# Nanobody substitutions against a CGNR zinc finger protein

The nanobody covers a surface rich in tryptophan and arginine, formed by helix, strand and loop residues of a zinc finger CGNR domain-containing protein from Actinomycetota. All structures and binding outcomes here are computed, and none has been measured.

Target sequence: MNTEATPPGAVSPEEARFNFRSGRLSLAFVATVGERWRGNHERLRTPADLARWYREAGLLDEPVAVTPAGLAEARTVREAVHRIAWSVIDGRRAAPSDEAVLNAAAEAPPLVPVLRSGARTLRPPARGGQRAALSTVARDAIELFAGAEAGRIRACASPECALLFVDTSRPGRRRWCSSDACGGRDRAAAYRRRRAARTQR

Starting nanobody: QVQLQESGGGLVQPGGSLRLSCAASGSITSGGLMGWYRQAPGKQREPVAISWNAGLTDYAEPVKGRFTISRDNAQNKVYLQMNSLKPEDTAVYYCWLANYELQLSSWGQGTQVTVSS

Numbering is sequential along each chain, not by an antibody scheme. At the start, the binder's CDR1 reaches target Asp90 and Arg92, while CDR3 lies against target Trp37 and Trp86. CDR2 and the framework cover the target's Ala157, Pro159, Arg175 and Trp176. Each trial modifies the running best and is compared with it.

## Trial 1: p.Leu33Tyr

The CDR1 substitution p.Leu33Tyr ranks far worse than the starting design. Binder Leu33 only grazes target Ala155, and with the larger tyrosine the complex cannot be modelled reliably. That faint original contact does not explain the drop. Leucine stays.

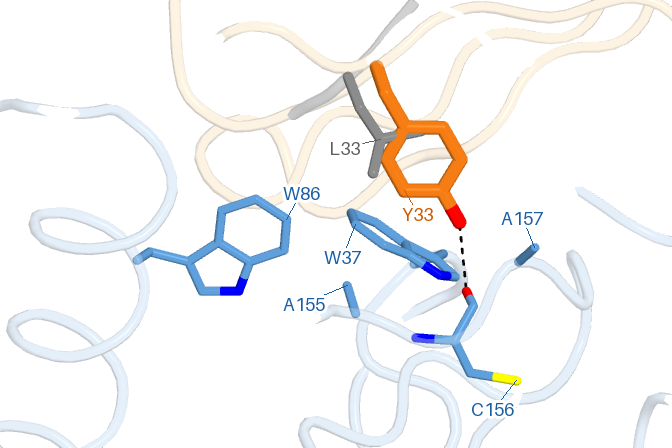
Binder p.Leu33Tyr, old side chain in gray and new in orange, with target residues including Trp37, Ala155 and Ala157 in blue. Throughout, dashed lines are the polar contacts of just the one model drawn; the text follows the consensus of the predictions, so the two can differ.

## Trial 2: p.Leu56Arg

In CDR2, p.Leu56Arg is expected to hurt. Binder Leu56 brushes target Arg154, so arginine could bring two positive charges together. The variant's placement is too uncertain to show whether that matters, and the starting design remains the running best.

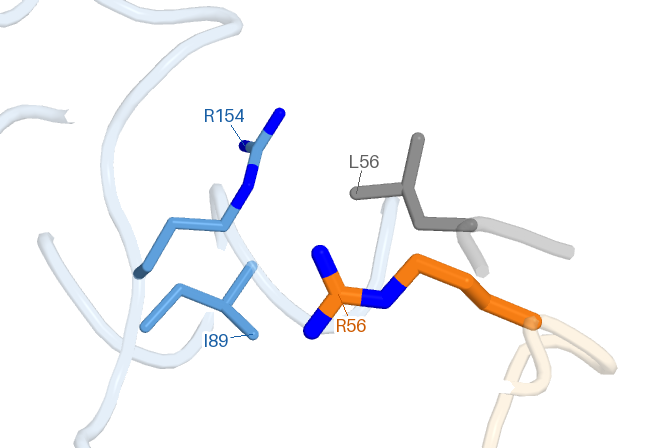
Binder p.Leu56Arg with target Ile89 and Arg154.

## Trial 3: p.Leu56Arg/p.Tyr100Ala

Together, p.Leu56Arg/p.Tyr100Ala come out ahead in the prediction, and both are kept. Binder Arg56 rests against target Arg154 despite their like charges. In CDR3, Tyr100 lay against target Arg36, Trp37, His82 and Trp86, whereas alanine retains just the tryptophans. Binder Trp52 now reaches those same tryptophans, and binder Ala54 meets target Asp90.

Since Arg56 alone ranked worse, Ala100 makes the difference in this pair. Removing the ring may let neighbouring residues settle more snugly.

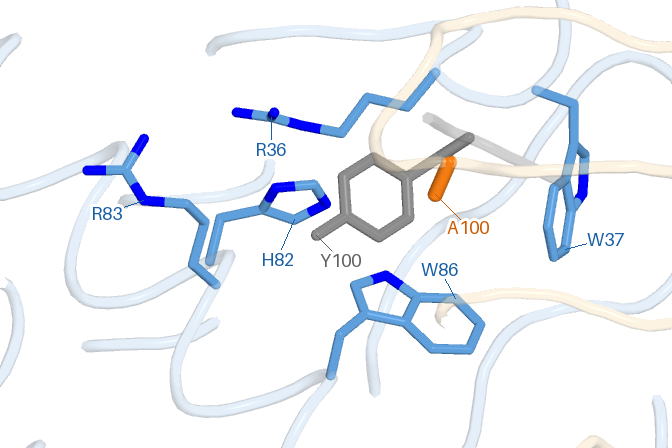
Binder p.Tyr100Ala with target Arg36, Trp37, His82, Arg83 and Trp86.

## Trial 4: p.Gly31Asp/p.Ala98Val/p.Asn99Tyr

The combination p.Gly31Asp/p.Ala98Val/p.Asn99Tyr ranks far worse and is dropped. In the running best, the backbone of binder Gly31 hydrogen-bonds to target Asp90. Binder Ala98 sits against target Trp37, and Asn99 skims target Arg36 and Trp37. The variant has no dependable pose. Repulsion from Asp90 or crowding at Trp37 is plausible, but the three effects cannot be separated.

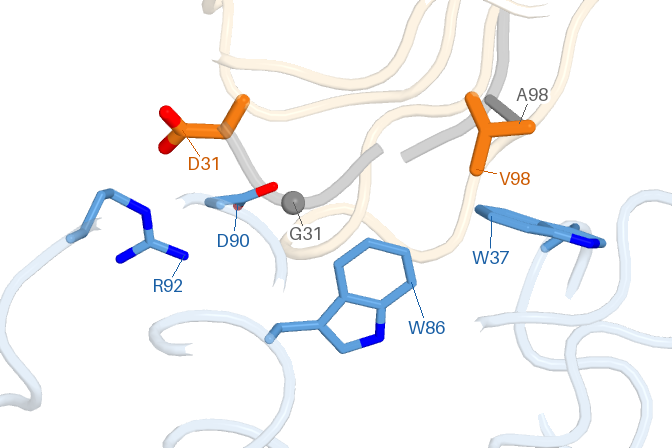
Binder p.Gly31Asp and p.Ala98Val, laid onto the earlier design's pose, with target Trp37, Trp86, Asp90 and Arg92.

## Trial 5: p.Ala98Gly

With p.Ala98Gly, the design comes out behind in the prediction. Binder Ala98 in CDR3 rests against target Trp37, which glycine hardly reaches. Binder Trp52 also trades target Trp37 for Ile89, and binder Ser30 loses its packing against target Arg92. The alanine methyl probably fills a small space beside the indole ring, and it is retained.

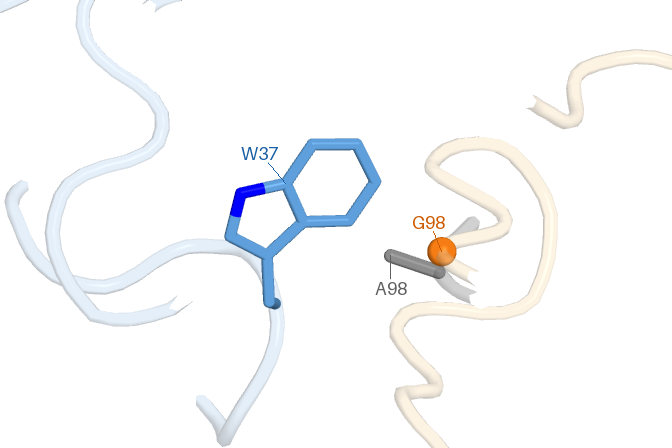
Binder p.Ala98Gly with target Trp37.

## Trial 6: p.Tyr59Arg/p.Asn99Leu

The pair p.Tyr59Arg/p.Asn99Leu is expected to hurt badly and is discarded. Binder Tyr59 in CDR2 hydrogen-bonds to target Arg175 through its backbone, while Asn99 in CDR3 only skirts target Arg36 and Trp37. No reliable arrangement emerges for the variant. Neither old side chain has much hold on the target, so the contacts leave the loss unexplained.

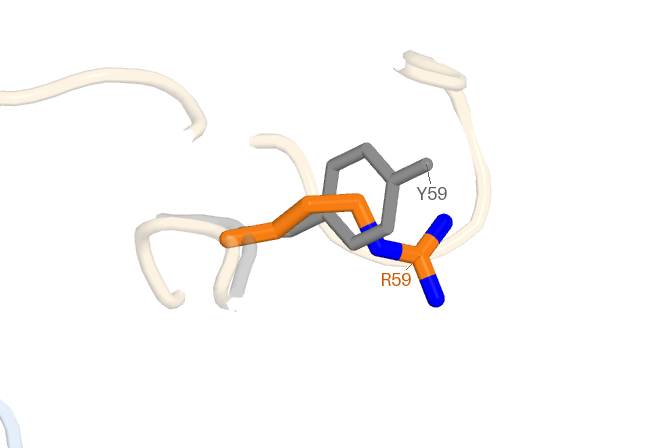
Binder p.Tyr59Arg, with no target residue close enough to be drawn.

## Trial 7: p.Leu104Phe

On its own, p.Leu104Phe ranks far worse. Binder Leu104 in CDR3 shares a backbone-to-backbone hydrogen bond with target Trp37, and the phenylalanine variant cannot be placed with confidence. Such a bond depends on loop shape, which a different side chain might disturb. Leucine stays.

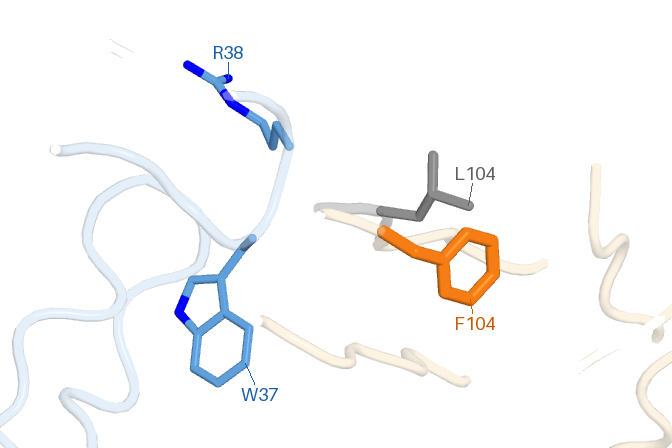
Binder p.Leu104Phe with target Trp37 and Arg38.

## Trial 8: p.Asp58Phe

The prediction puts p.Asp58Phe far behind, so aspartate is kept. Binder Asp58 in CDR2 lies against target Arg175, with which it formed a salt bridge in the starting design. The variant yields no trustworthy pose. Losing the negative charge beside that arginine is a likely cause, although the ring's bulk could contribute.

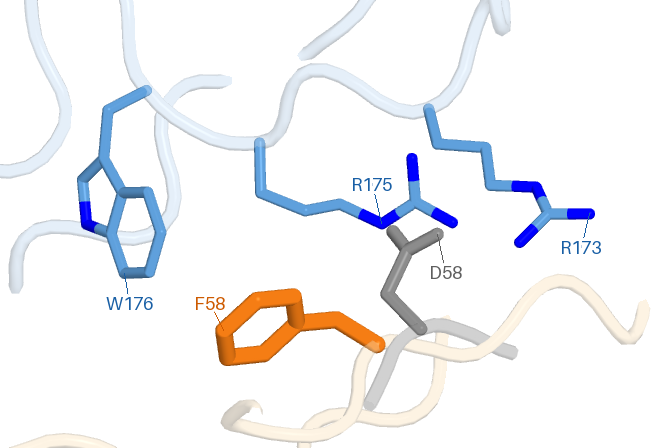
Binder p.Asp58Phe with target Arg173, Arg175 and Trp176.

## Trial 9: p.Gly31Tyr/p.Ala54Gly

Combining p.Gly31Tyr/p.Ala54Gly ranks far worse, and neither is adopted. Both binder positions meet target Asp90, Gly31 through its backbone hydrogen bond and Ala54 through packing. How the variant sits is unresolved. Glycine permits close approaches and unusual backbone angles, so its replacement at position 31 is a suspect, though not an isolated one.

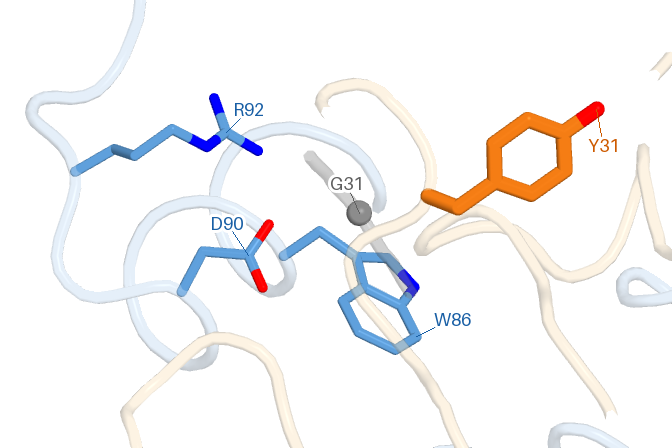
Binder p.Gly31Tyr, laid onto the earlier design's pose, with target Trp86, Asp90 and Arg92.

## Trial 10: p.Leu33Tyr

Made in the design carrying Arg56 and Ala100, p.Leu33Tyr is expected to help and joins the running best. Binder Leu33 now lies against target Trp37. Tyrosine keeps that contact, extends to target Ala157 and hydrogen-bonds to its backbone. Binder Ser105 exchanges packing on Trp37 for a hydrogen bond to that residue's backbone, while binder Trp96 loses its Trp37 contact.

The same substitution ranked far worse in trial 1. The intervening changes may have made room for the ring, a reason to retest substitutions when their surroundings change.

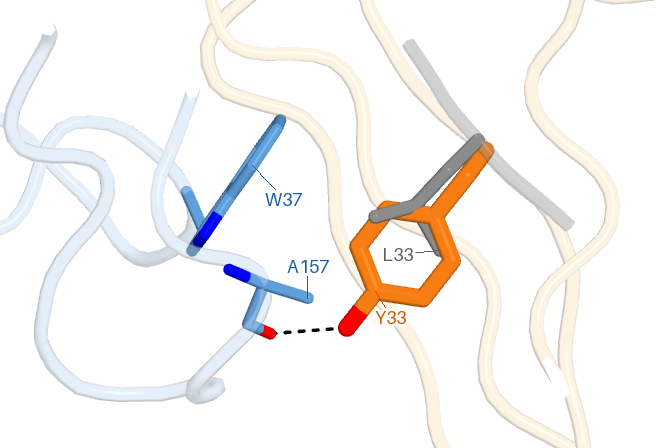
Binder p.Leu33Tyr with target Trp37 and Ala157.

## Trial 11: p.Ser30Asp/p.Tyr59Gln/p.Ser105Ala

The set p.Ser30Asp/p.Tyr59Gln/p.Ser105Ala comes out far behind in the prediction and is dropped. Binder Ser30 only fringes target Asp90 and Arg92, and Tyr59 scarcely meets target Arg175. Binder Ser105 hydrogen-bonds to the backbone of target Trp37. Losing that serine's hydroxyl may matter, but with three changes and no credible pose, the cause stays open.

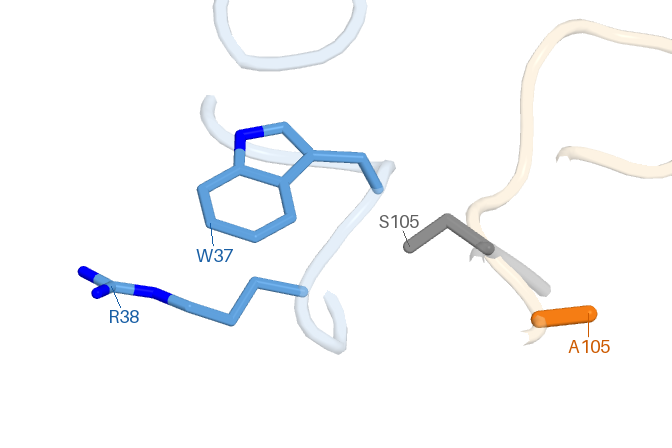
Binder p.Ser105Ala with target Trp37 and Arg38.

## Trial 12: p.Gly32Arg/p.Tyr59Asp/p.Ala100Leu

With p.Gly32Arg/p.Tyr59Asp/p.Ala100Leu, the design ranks about level, leaving the running best unchanged. Binder Gly32 and Tyr59 had marginal contacts, and their replacements make no consistent ones. Binder Leu100 keeps target Trp37 and Trp86 but loses the Arg36 contact that alanine had.

The nanobody shifts: its Tyr33 leaves target Ala157 for Trp86 and a hydrogen bond with Asp90, while its Gly31 loses the bond to Asp90. Gains and losses appear to cancel.

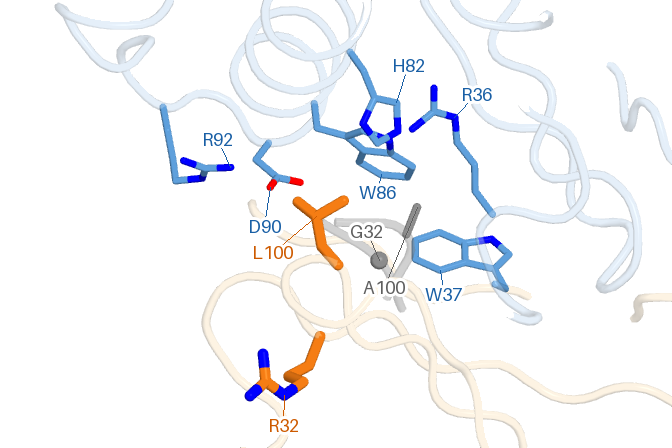
Binder p.Ala100Leu and p.Gly32Arg with target residues including Trp37, Trp86 and Asp90.

## Trial 13: p.Ser30Phe/p.Leu104Met

Here p.Ser30Phe/p.Leu104Met ranks far worse and is set aside. Binder Ser30 and Leu104 touch the target only lightly at this stage. Phe30 finds no lasting partner, and Met104 just skims target Arg36 and Trp37.

The pose moves, breaking the bond from binder Gly31 to target Asp90, along with the packing of binder Tyr33 on target Ala157 and binder Trp52 on target Trp37. New contacts from binder Asn53, Trp96 and Ser105 apparently do not compensate.

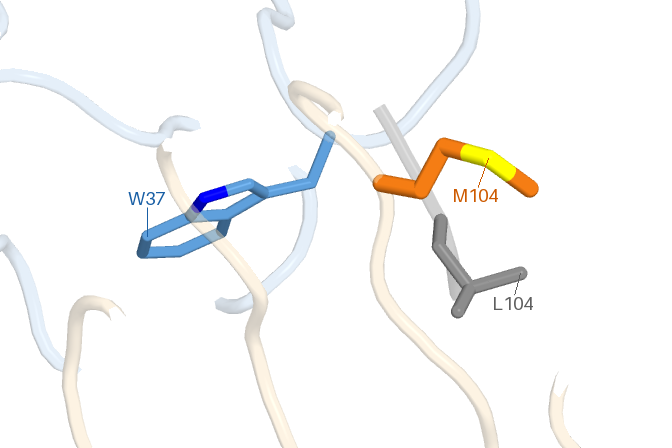
Binder p.Leu104Met with target Trp37.

## Trial 14: p.Ser30Gly/p.Ala54Gly/p.Glu101Ile

The trio p.Ser30Gly/p.Ala54Gly/p.Glu101Ile ranks far better and becomes the running best. In CDR3, binder Glu101 lay against target Trp86, and isoleucine adds a contact with target Arg83. Binder Gly30 stays as peripheral as serine was, Gly54 eases away from target Asp90, and binder Trp96 gains packing on target Arg38.

A hydrophobic side chain plausibly suits the indole ring and the arginine's carbon stem better than a carboxylate does. The glycines may also relax their loops, so no single substitution can take the credit.

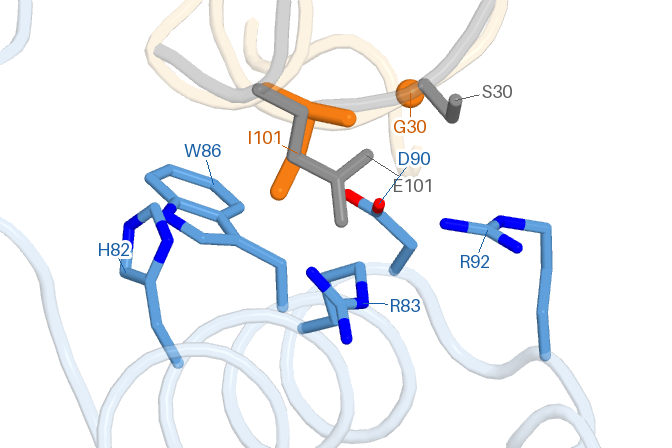
Binder p.Glu101Ile and p.Ser30Gly with target His82, Arg83, Trp86, Asp90 and Arg92.

## Trial 15: p.Gln103Tyr

In CDR3, p.Gln103Tyr is expected to make little difference and is not carried forward. Binder Gln103 touches and hydrogen-bonds to target Asn40. Tyrosine instead bonds to target Arg36 and lies against Arg36 and Gly39. Binder Leu104 and Ser105 gain contacts with target Trp37, while binder Trp96 loses target Arg38. This looks like an even exchange.

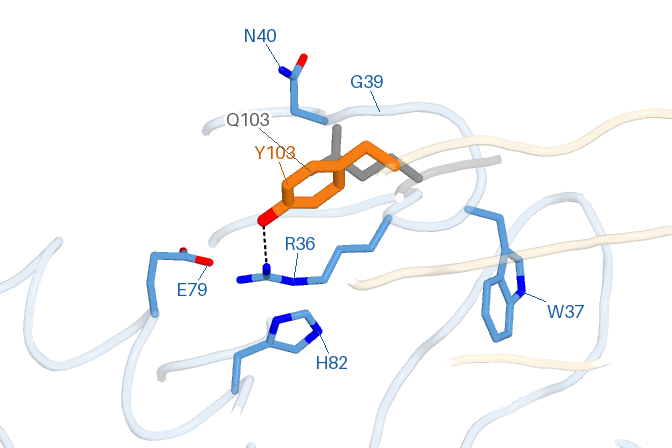
Binder p.Gln103Tyr with target residues including Arg36, Gly39 and Asn40.

## Trial 16: p.Gly31Arg/p.Trp52Ile/p.Gln103Asn

The substitutions p.Gly31Arg/p.Trp52Ile/p.Gln103Asn are expected to hurt severely, and none is kept. They put three binder contacts at risk: Gly31 with target Asp90, Gln103 with target Asn40, and the broad packing of Trp52 across target Trp37, Trp86, Ala155 and Ala157. Isoleucine is unlikely to cover an indole's footprint, but the variant has no reliable pose to show which change matters most.

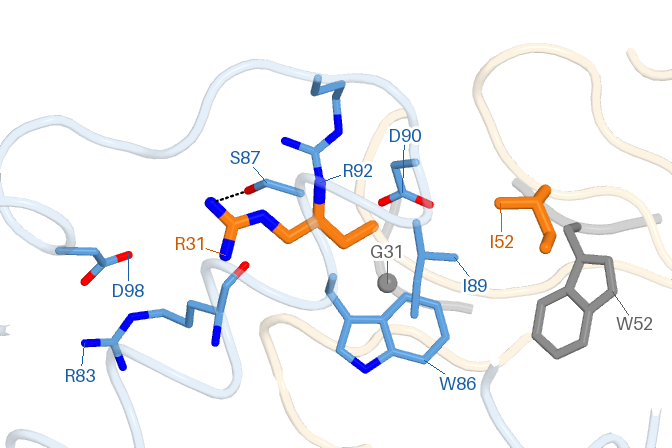
Binder p.Trp52Ile and p.Gly31Arg with target residues including Trp86, Ile89, Asp90 and Arg92.

## Trial 17: p.Trp52Thr/p.Arg56Ile/p.Ser105Asn

In the prediction, p.Trp52Thr/p.Arg56Ile/p.Ser105Asn comes out behind, so the running best stands. Binder Thr52 gives up the tryptophan's broad packing and merely grazes target Ile89 and Asp90. Binder Ile56 removes the like-charge pairing with target Arg154 and rests on Ile89.

Binder Asn105 lies against target Trp37 and Arg38, bonding to the backbone of target Pro159 instead of Trp37. Binder Tyr33 moves its hydrogen bond from target Ala157 to Ala155. The lost indole probably outweighs the new contacts, though it was not tested alone.

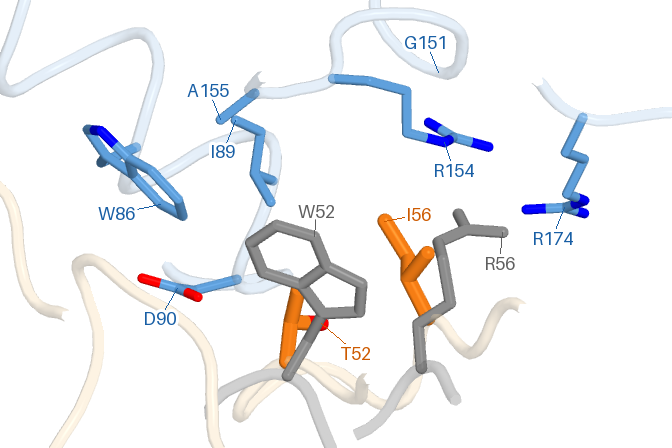
Binder p.Trp52Thr and p.Arg56Ile with target residues including Trp86, Ile89, Asp90 and Arg154.

## The final design and the target's preferences

The best design overall comes from trial 14 and carries p.Ser30Gly/p.Leu33Tyr/p.Ala54Gly/p.Leu56Arg/p.Tyr100Ala/p.Glu101Ile. It ranks far better than the start, and its interface is predicted with confidence.

Final nanobody: QVQLQESGGGLVQPGGSLRLSCAASGSITGGGYMGWYRQAPGKQREPVAISWNGGRTDYAEPVKGRFTISRDNAQNKVYLQMNSLKPEDTAVYYCWLANAILQLSSWGQGTQVTVSS

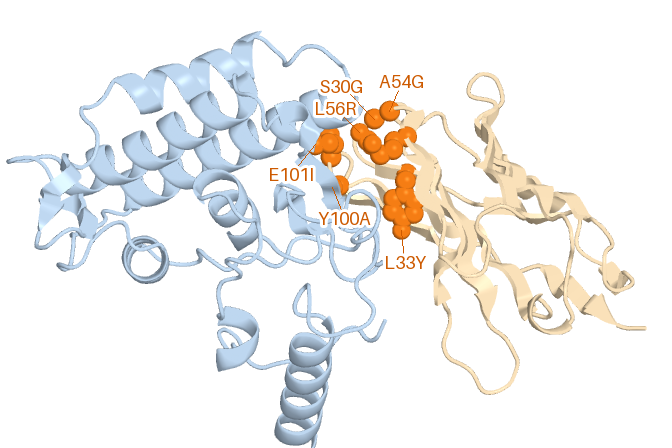
The final complex, with the target in pale blue, the binder in pale orange and side chains that differ from the start as orange spheres.

The predictions favor close-fitting hydrophobic cover around target Trp37 and Trp86. The binder supplies it with aromatic Tyr33 and Trp52, small Ala98 and Ala100, and aliphatic Ile101. Binder Tyr37, Pro47, Ile50, Trp96 and Trp107, all left untested, cover target Ala157, Pro159 and Trp176.

The favored polar anchors pair the backbone of binder Gly31 with target Asp90, binder Tyr33 with the backbone of target Ala157, and acidic binder Asp58 with target Arg175. Binder Ser105 bonds to the backbone of target Trp37, and position 103 accepts glutamine or tyrosine.

The predictions argue against glycine at binder position 98 and phenylalanine at 58 or 104. Replacing binder Gly31, Trp52 or Asn99 also looks unfavorable, although those changes came only in combinations. Binder Tyr33 and Arg56 each ranked worse alone in the starting design, so they are favored only in a setting that includes Ala100.